# Side-chain swaps in a nanobody against bis(5'-nucleosyl)-tetraphosphatase

The target is bis(5'-nucleosyl)-tetraphosphatase (symmetrical).

Target sequence: MSTFAIGDVHGCFSTLEALFDRLEFDEENDDLWMVGDLINRGPRSLDALRWAKRMSERLGSRFVVVLGNHELHLLAADRGWAKERGKDTLGDILAAPDRDELVAWVARWPVLHRQGDRILVHAGLLPEWTAEQAEKWARRVESGLAKPKRARELLRRAGKGADTADPEWRALGALTRLRALTATGEFCDYTGPPDETPVGCTPWFRRSDRKTRDQTIVAGHWAANGLRLEPGLVVLDSGAFWGGLLSAVRLDDGEVYQQPNLDQ

Starting nanobody, numbered sequentially along the chain: QLQLVETGGGLVKPGGSLRLSCVVSGFTIRNSHMAWVRQAPGKELEWVSSIIPIQGSTYYEDSVKGRFTISTDNAKNTLYLQMSSLKPEDTAVYYCARAYFDLKNRKYWGQGTQVTVSS

The predicted pose of the binder on its target:
């Protein structure tokens, strides 16, 4: 029995299928984790989502996928709370006959999954959080997302009506969008390589005051990071859609799997 | 069976060089996250360098960056650490390790090789 973790797919379903075949995954015994951002940008978002739903049905609790910022965007777009962005490729989902079932299923995804000393999250964790606090904030955020009125508030963007003093809004931002922080705890607007982070900003995983250093954090989101395997840190966004590779890691022993993009 | 065997340690003067080798059997290093980790007398374990050979990515702890080079020979299933400009503070037992991101799992470590830097 092994736990495999797969990075950001972004609708690159042909790539996902090829990578998954390389895992020699044992459907009776193995666990599968996905970091979110399964959809959007690439050409086959609907196919990827349907595949994940079938995987969830077959594996039950042995399959976990967390919400990424692109899944949150789907939820907002489905309700008419967000406009189509220039690079969005959600149209296949929004036009599908099973749209309502798929969107309802995505809405039930966790924003964080904890198992033993491992934490699965899309983006990052605030430095002041212990593992227990991160889990509590995740459950609060998920409860809020399940309530339409509260979900609308939580899905608002900074500078577009968001209450940035709302601690649940901040927690959702950390779990699904965070890359780097200022000394005072504000989110930096930087998307480049972590090792080139501007003065005044620090990658969330580099914060010296981070309380989750005793955990193995499995995350995606930060494409310019690439595949990064360090003490307590497994970052799996290697930029599959952007000309890089789709990555997976067998967490038990560190076996690395990579698949070049087949969806171009 | 799984085996990681380090060699190449020894006594060297400050400013000198050594090349550590780790011959691996039981798994393929090309598909692995491999690391060098060290422990000085009376100190905690310290990550030194890591490599993801399939991606070609290398990473270094700040104090060794520019002085140490991690590499592999995938055909020989062997991991290397080329050490130069050695300092007394580099004195340690050096371990070859797989999956070092898992902080509590030493299942895939070698037995280590001693490096001593002194005048």
């Amino acid at each position: 029995m092994s736990t495999f973790a797969i990075g950001d797919v972004h609708g690159c379903f042909s790539t996902l299928e090829a990578l998954f075949d390389r895992l020699e995954f044992d459907e009776e015994n193995d666990d599968l984790w996905m970091v979110g951002d399964l959809i959007n940008r690439g050409p086959r978002s609907l196919d990827a989502l349907r595949w994940a739903k079938r995987m969830s049905e077959r594996l039950g609790s042995r399959f976990v996928v967390v919400l990424g910022n692109h899944e949150l965007h789907l939820l907002a777009a489905d309700r008419g709370w967000a406009k189509e962005r220039g690079k969005d490729t959600l149209g296949d989902i929004l036009a599908a006959p099973d749209r309502d079932e798929l969107v309802a299923w995505v809405a039930r995804w966790p924003v964080l999954h904890r198992q033993g000393d491992r934490i699965l999250v899309h983006a990052g964790l605030l430095p002041e959080w212990t593992a227990e606090q991160a889990e509590k904030w995740a459950r609060r955020v998920e409860s809020g997302l399940a309530k339409p009125k509260r979900a609308r508030e939580l899905l608002r963007r900074a500078g577009k009506g968001a209450d940035t003093a709302d601690p649940e809004w901040r927690a959702l931002g950390a779990l699904t969008r965070l890359r780097a922080l200022t000394a005072t705890g504000e989110f930096c607007d930087y998307t480049g390589p972590p090792d080139e982070t501007p003065v005044g900003c620090t990658p969330w995983f580099r914060r010296s005051d981070r309380k989750t250093r005793d955990q193995t954090i499995v995350a995606g989101h930060w494409a310019a990071n690439g595949l990064r395997l360090e003490p307590g840190l497994v970052v799996l966004d290697s930029g599959a859609f952007w000309g890089g590779l789709l990555s997976a890691v067998r967490l038990d022993d560190g076996e690395v799997y990579q698949q070049p993009n087949l969806d171009q | 069976q799984l085996q990681l065997v380090e060699t190449g340690g020894g006594l060297v003067k400050p400013g000198g060089s050594l090349r550590l080798s780790c011959v691996v059997s039981g798994f393929t290093i090309r598909n692995s996250h491999m690391a060098w980790v060290r422990q000085a007398p009376g100190k905690e374990l310290e990550w030194v360098s890591s490599i993801i050979p399939i991606q070609g990515s290398t990473y270094y702890e700040d104090s060794v960056k520019g002085r140490f080079t991690i590499s592999t020979d995938n055909a020989k299933n062997t991991l290397y650490l080329q050490m130069s400009s050695l300092k007394p503070e580099d004195t340690a037992v050096y371990y070859c390790a797989r999956a070092y991101f898992d902080l509590k799992n030493r299942k895939y470590w070698g037995q280590g090789t001693q490096v001593t830097v002194s005048s």

All structures and binding outcomes described here are computed predictions, not measurements.

## CDR3 and its neighbouring loops

The first variant is H33I/F101L. In the binder's CDR1, His33 rests against target Leu229 and hydrogen-bonds to its backbone. In CDR3, Phe101 sits among target Leu229, Val234, Val249, Leu251 and Gly254, and pairs backbones with Gly232. What the swaps produce is far weaker predicted binding than the starting design, which remains the current lead. No reliable pose emerges, so the cause is uncertain, although leucine may fill this hydrophobic pocket less well than a ring.

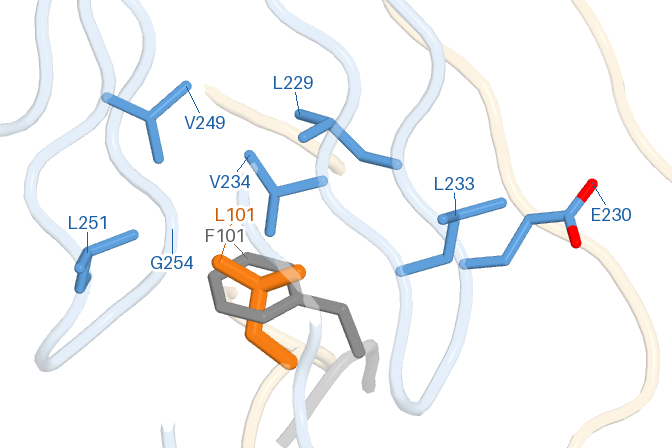
F101L is shown near target Leu229, Val234 and Leu251, with the old side chain gray, the new one orange and target residues blue. Dashes in these pictures mark polar contacts in a single prediction; only those that persist from model to model count as bonds in the text.

Y100F/F101Y removes a hydroxyl from binder Tyr100, which lies against target Pro231, and adds one to the pocket ring. Next to the starting design, this variant is predicted to bind better, and it becomes the current lead. Phe100 keeps the proline contact. Tyr101 gives up target Val249 but hydrogen-bonds to the backbone of Leu251 and Gly254. Satisfying polar groups within an oily pocket plausibly helps, though neither swap is tested alone.

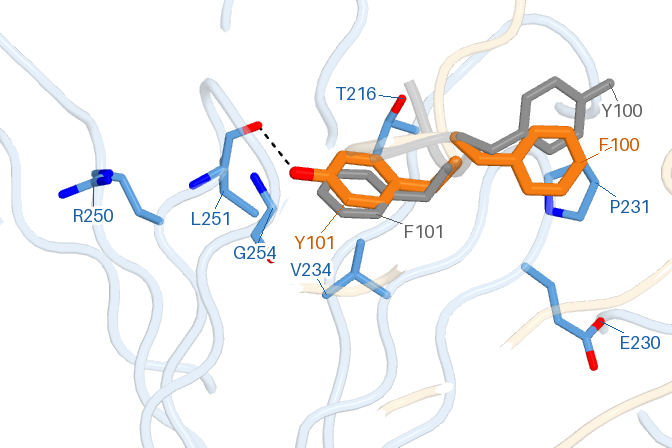
Y100F/F101Y is shown with target Pro231, Leu251 and Gly254.

Q55F/D102F replaces binder Gln55, a CDR2 residue that touches and hydrogen-bonds to target Leu227 and Gln258, and binder Asp102, which only grazes target Thr216. The prediction flags a possible large loss of affinity, and the pair is dropped. The binder cannot be placed with confidence; one possible cause is that phenylalanine lacks glutamine's hydrogen-bonding amide.

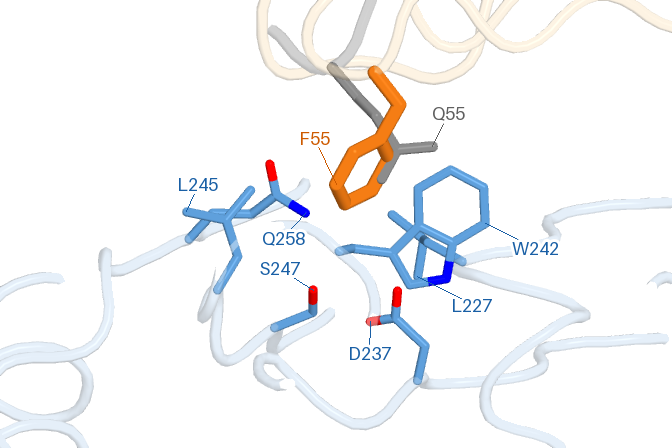
Q55F is shown with target Leu227, Leu245 and Gln258.

R98L/L103F alters binder Arg98, which forms salt bridges with target Asp253 and Glu255 despite the nearby positive Arg250, and binder Leu103, which brushes target Pro231. The modelled complex holds together far less tightly than that of the current lead. Its geometry is unresolved, but losing the charge pairing is a likely cost.

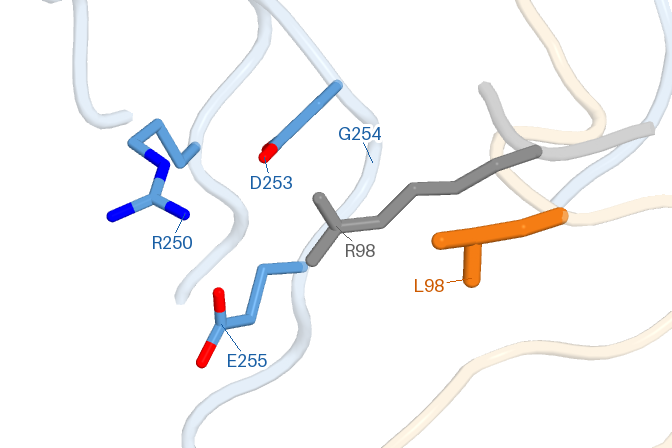
R98L is shown with target Arg250, Asp253 and Glu255.

## CDR2 and the core of CDR3

I54R/D102N puts a charge in place of binder Ile54, which leans on target Val256, and neutralizes binder Asp102 beside target Thr216. Adding these swaps should weaken binding, so neither is kept. Arg54 finds no steady partner, and Asn102 only skims the target. Binder Phe100 gains contact with target Leu229 and Glu230, but binder Ile52 leaves that leucine, while His33 and Gln55 lose hydrogen bonds to the target backbone. Removing a hydrophobic support may unsettle the neighbouring loops.

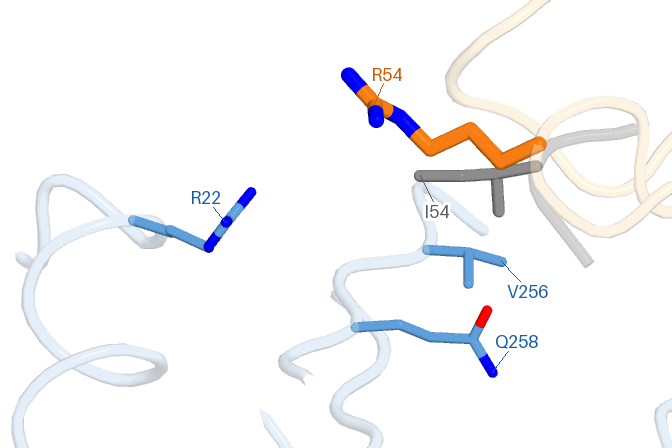
I54R is shown with target Arg22, Val256 and Gln258.

Q55V/A99N removes the binder amide that bonds to target Leu227 and Gln258, and enlarges binder Ala99, which sits against target Asp253. Beside the current lead, the variant is predicted to bind far worse. With no dependable pose, lost hydrogen bonds and crowding near the aspartate remain conjectures.

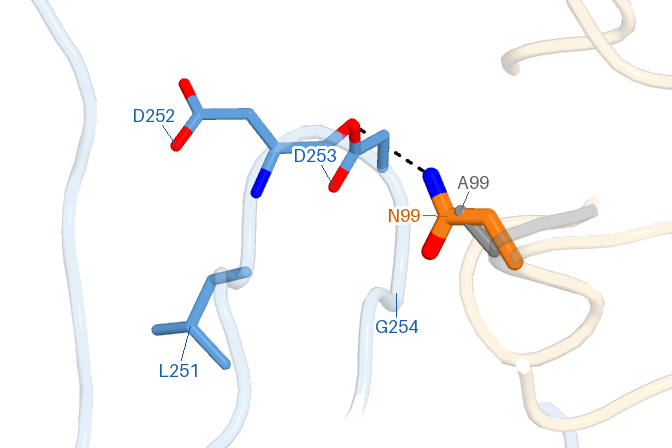
A99N is shown with target Asp252 and Asp253.

Q55N/Y101L shortens the same binder glutamine and replaces Tyr101, the ring bonded to target Leu251 and Gly254. The calculation points to a possible steep fall in affinity, and the current lead stands. The binder again finds no settled position. Both variants carrying Leu101 behave this way, suggesting that the pocket prefers an aromatic ring, although each includes another swap.

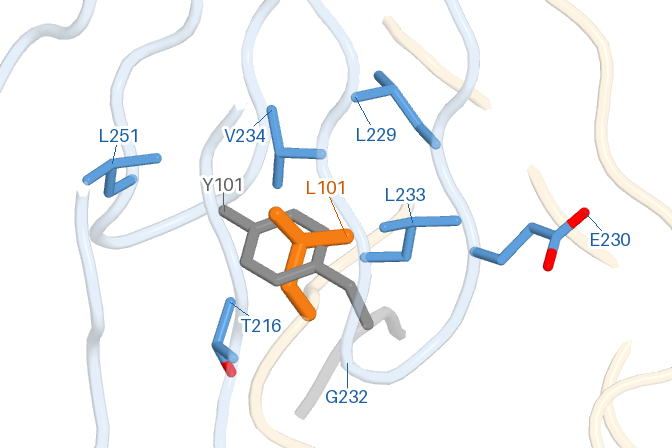
Y101L is shown with target Leu229, Val234 and Leu251.

I54Y/A99G enlarges binder Ile54 at target Val256 and strips binder Ala99 of the methyl group beside target Asp253. This complex is predicted to be far looser than that of the current lead. No trustworthy contacts are available to explain the result.

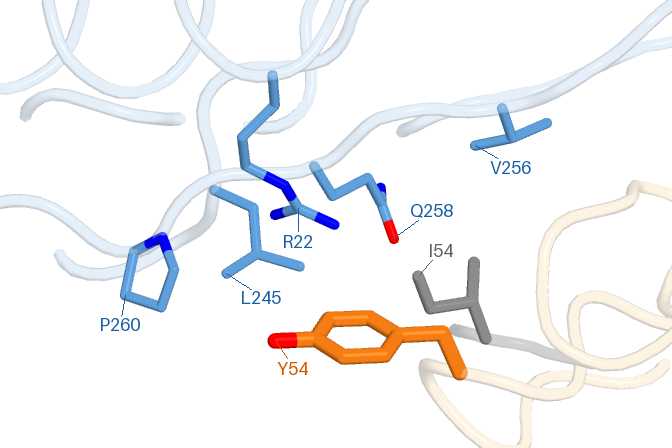
I54Y is shown with target Val256, Gln258 and Pro260.

## Backbone contacts in CDR1 and CDR3

S32D/D102P changes lightly engaged binder residues: Ser32, near target Gly254, Glu255 and Val256, and Asp102, near target Thr216. Introducing the pair is expected to make binding far weaker, and it is set aside. The pose is uncertain. Aspartate may be repelled by this acidic stretch of the target, and proline may distort the backbone next to binder Tyr101.

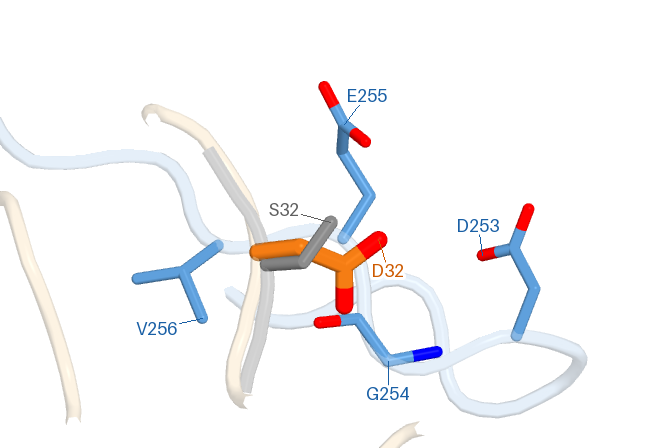
S32D, laid onto the earlier design's pose, is shown with target Asp253, Glu255 and Val256.

Q55N/Y101H again shortens the binder side chain that reaches target Leu227 and Gln258, now with histidine replacing the pocket tyrosine. The result is weaker predicted binding than the current lead. Asn55 retains only its bond to target Gln258. His101 still bonds to target Gly232 and Leu251, and its backbone reaches Thr216, but its packing shrinks to Val234. Binder Phe100 also shifts from target Pro231 to Leu229 and Glu230. Both replacements seem too short to reproduce the original fit.

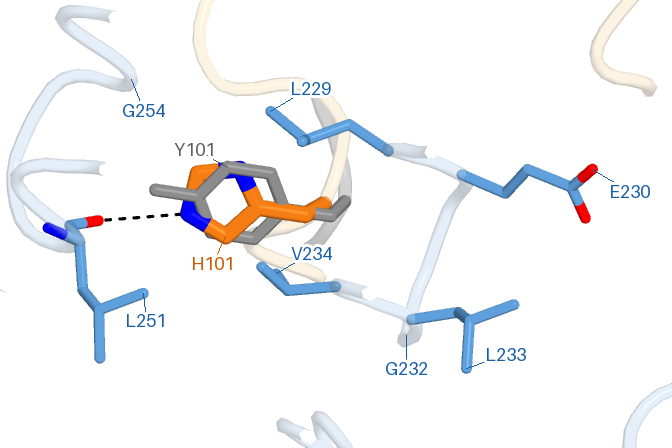
Y101H is shown with target Gly232, Val234 and Leu251.

N31R/S50Y alters binder Asn31, whose backbone pairs with that of target Val256, and binder Ser50, at the fringe of target Leu229. Relative to the current lead, modelled binding is far worse. No convincing pose forms, so it is unclear which larger side chain is responsible.

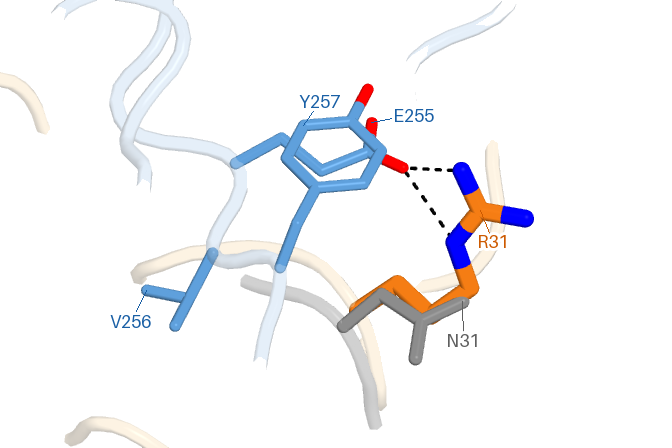
N31R is shown with target Glu255, Val256 and Tyr257.

## Around target Leu229 and Asp253

H33G/P53V removes the side chain of binder His33, which in the current lead touches target Leu229 and bonds to the backbones of Leu229 and Gly254. It also replaces binder Pro53, which has no stable target contact. The prediction signals a possible large gain in affinity, and the variant becomes the current lead.

Gly33 scarcely meets the target, and Val53 has no steady partner. Elsewhere, binder Ile52, Arg98 and Phe100 gain packing against target Arg228, Glu255 and Leu229, respectively, while binder Tyr59 loses its bond to target Leu227. Less bulk at position 33, a freer CDR2 backbone, or both may let the surrounding residues settle closer.

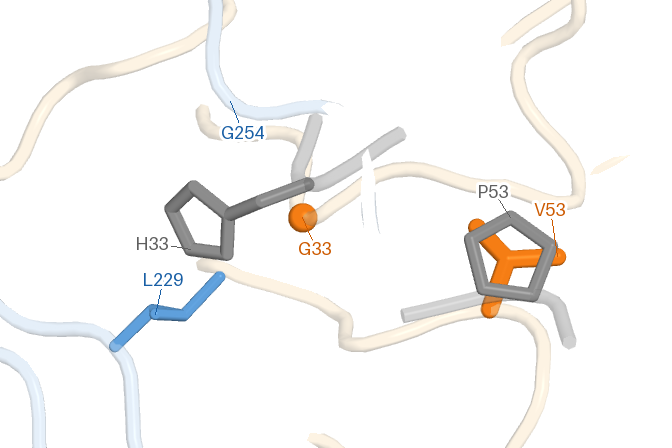
H33G/P53V is shown with target Leu229 and Gly254.

G33L/S50M adds hydrophobic bulk at binder Gly33 and Ser50, both just within reach of target Leu229. The computed complex binds far less tightly than that of the current lead. Its arrangement is unreliable, but the loss is consistent with limited room around that leucine.

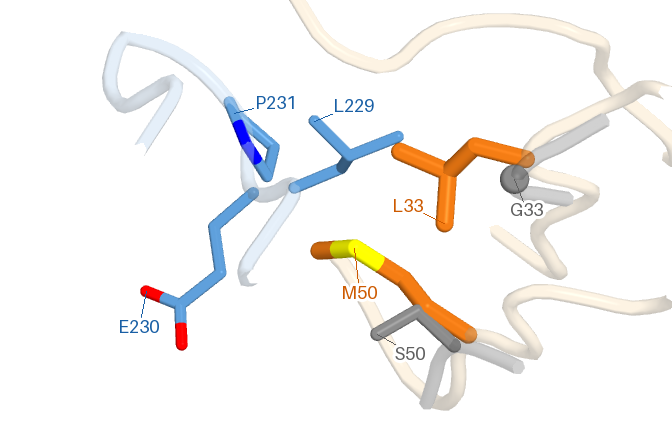
G33L/S50M is shown with target Leu229, Glu230 and Pro231.

Y101F/L103R takes the hydroxyl from binder Tyr101, now bonded to the backbone of target Arg250, Leu251 and Gly254, and replaces binder Leu103 on target Pro231. These swaps should leave binding about the same, and they are not carried forward. Phe101 loses those bonds but regains target Val249. Arg103 keeps the proline contact and bonds to the backbone of target Arg213, while binder Asn105 bonds to that of target Asp252. The gains may offset the losses, or the hydroxyl may matter little.

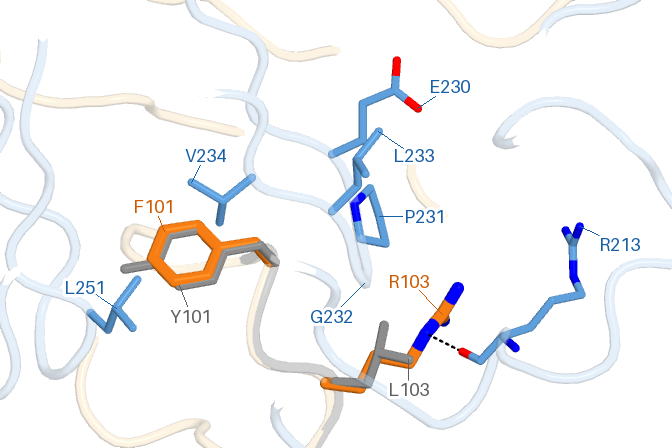
Y101F/L103R is shown with target Arg213, Pro231 and Leu251.

A99H/Y108N changes binder Ala99 and Tyr108, both of which rest against target Asp253. The pair yields far weaker predicted binding and is discarded. His99 touches target Asp252 and Asp253 and bonds to the backbone of Leu251 and Asp252, whereas Asn108 hardly reaches the target. Binder Tyr101 loses target Thr216 and Leu229, and binder Leu103 leaves target Pro231. The new bonds may come at the price of displacing CDR3.

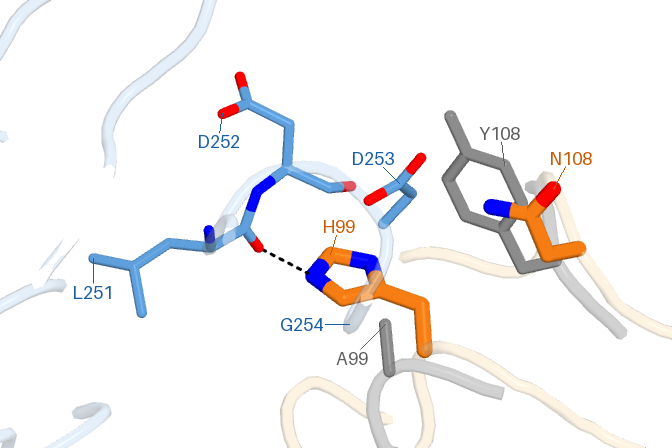
A99H/Y108N is shown with target Leu251, Asp252 and Asp253.

G33F/Y59T enlarges binder Gly33, which grazes target Leu229, Gly254 and Val256, and shrinks binder Tyr59, which skims target Leu227 and Arg228. Compared with the current lead, the variant is predicted to bind far worse. Phe33 lies against target Leu227, Arg228 and Leu229, but binder Ile52 loses the latter two, and Thr59 makes no lasting contact. The ring appears to compete for a surface that the binder already covers.

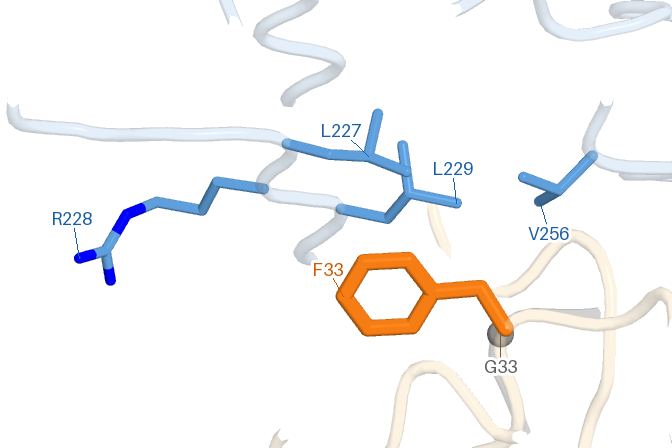
G33F is shown with target Leu227, Arg228 and Leu229.

## What the target asks of a binder

The best design overall carries H33G/P53V/Y100F/F101Y. It is predicted to bind far better than the starting nanobody, with a confidently modelled interface.

Final sequence: QLQLVETGGGLVKPGGSLRLSCVVSGFTIRNSGMAWVRQAPGKELEWVSSIIVIQGSTYYEDSVKGRFTISTDNAKNTLYLQMSSLKPEDTAVYYCARAFYDLKNRKYWGQGTQVTVSS

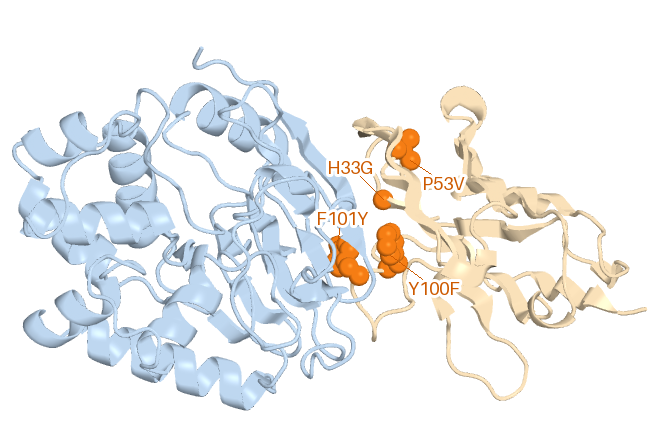
The whole final complex is shown with the target pale blue, the binder pale orange and the side chains changed by H33G/P53V/Y100F/F101Y as orange spheres.

The predictions favor an interface carried by CDR3. Binder position 101 suits tyrosine or phenylalanine in the pocket lined by target Leu229, Val234 and Leu251, with its backbone bonded to Gly232. An aromatic residue at 100 covers target Pro231 alongside binder Trp47 and Leu103. A positive side chain at 98 pairs with target Asp253 and Glu255, while binder Ala99 and Tyr108 flank that aspartate.

Outside CDR3, the favored arrangement keeps binder Asn31 paired with the backbone of target Val256, hydrophobic residues at 52 and 54, and a glutamine at 55 long enough to reach target Leu227. Glycine at 33 together with valine at 53 gives the largest predicted gain.

Because every swap comes paired with another, the warnings are tentative. The predictions disfavor bulk at binder positions 33 and 50, leucine or histidine at 101, and replacement of Ile54, Gln55, Arg98 or Ala99. They also caution against new contacts that push established ones aside.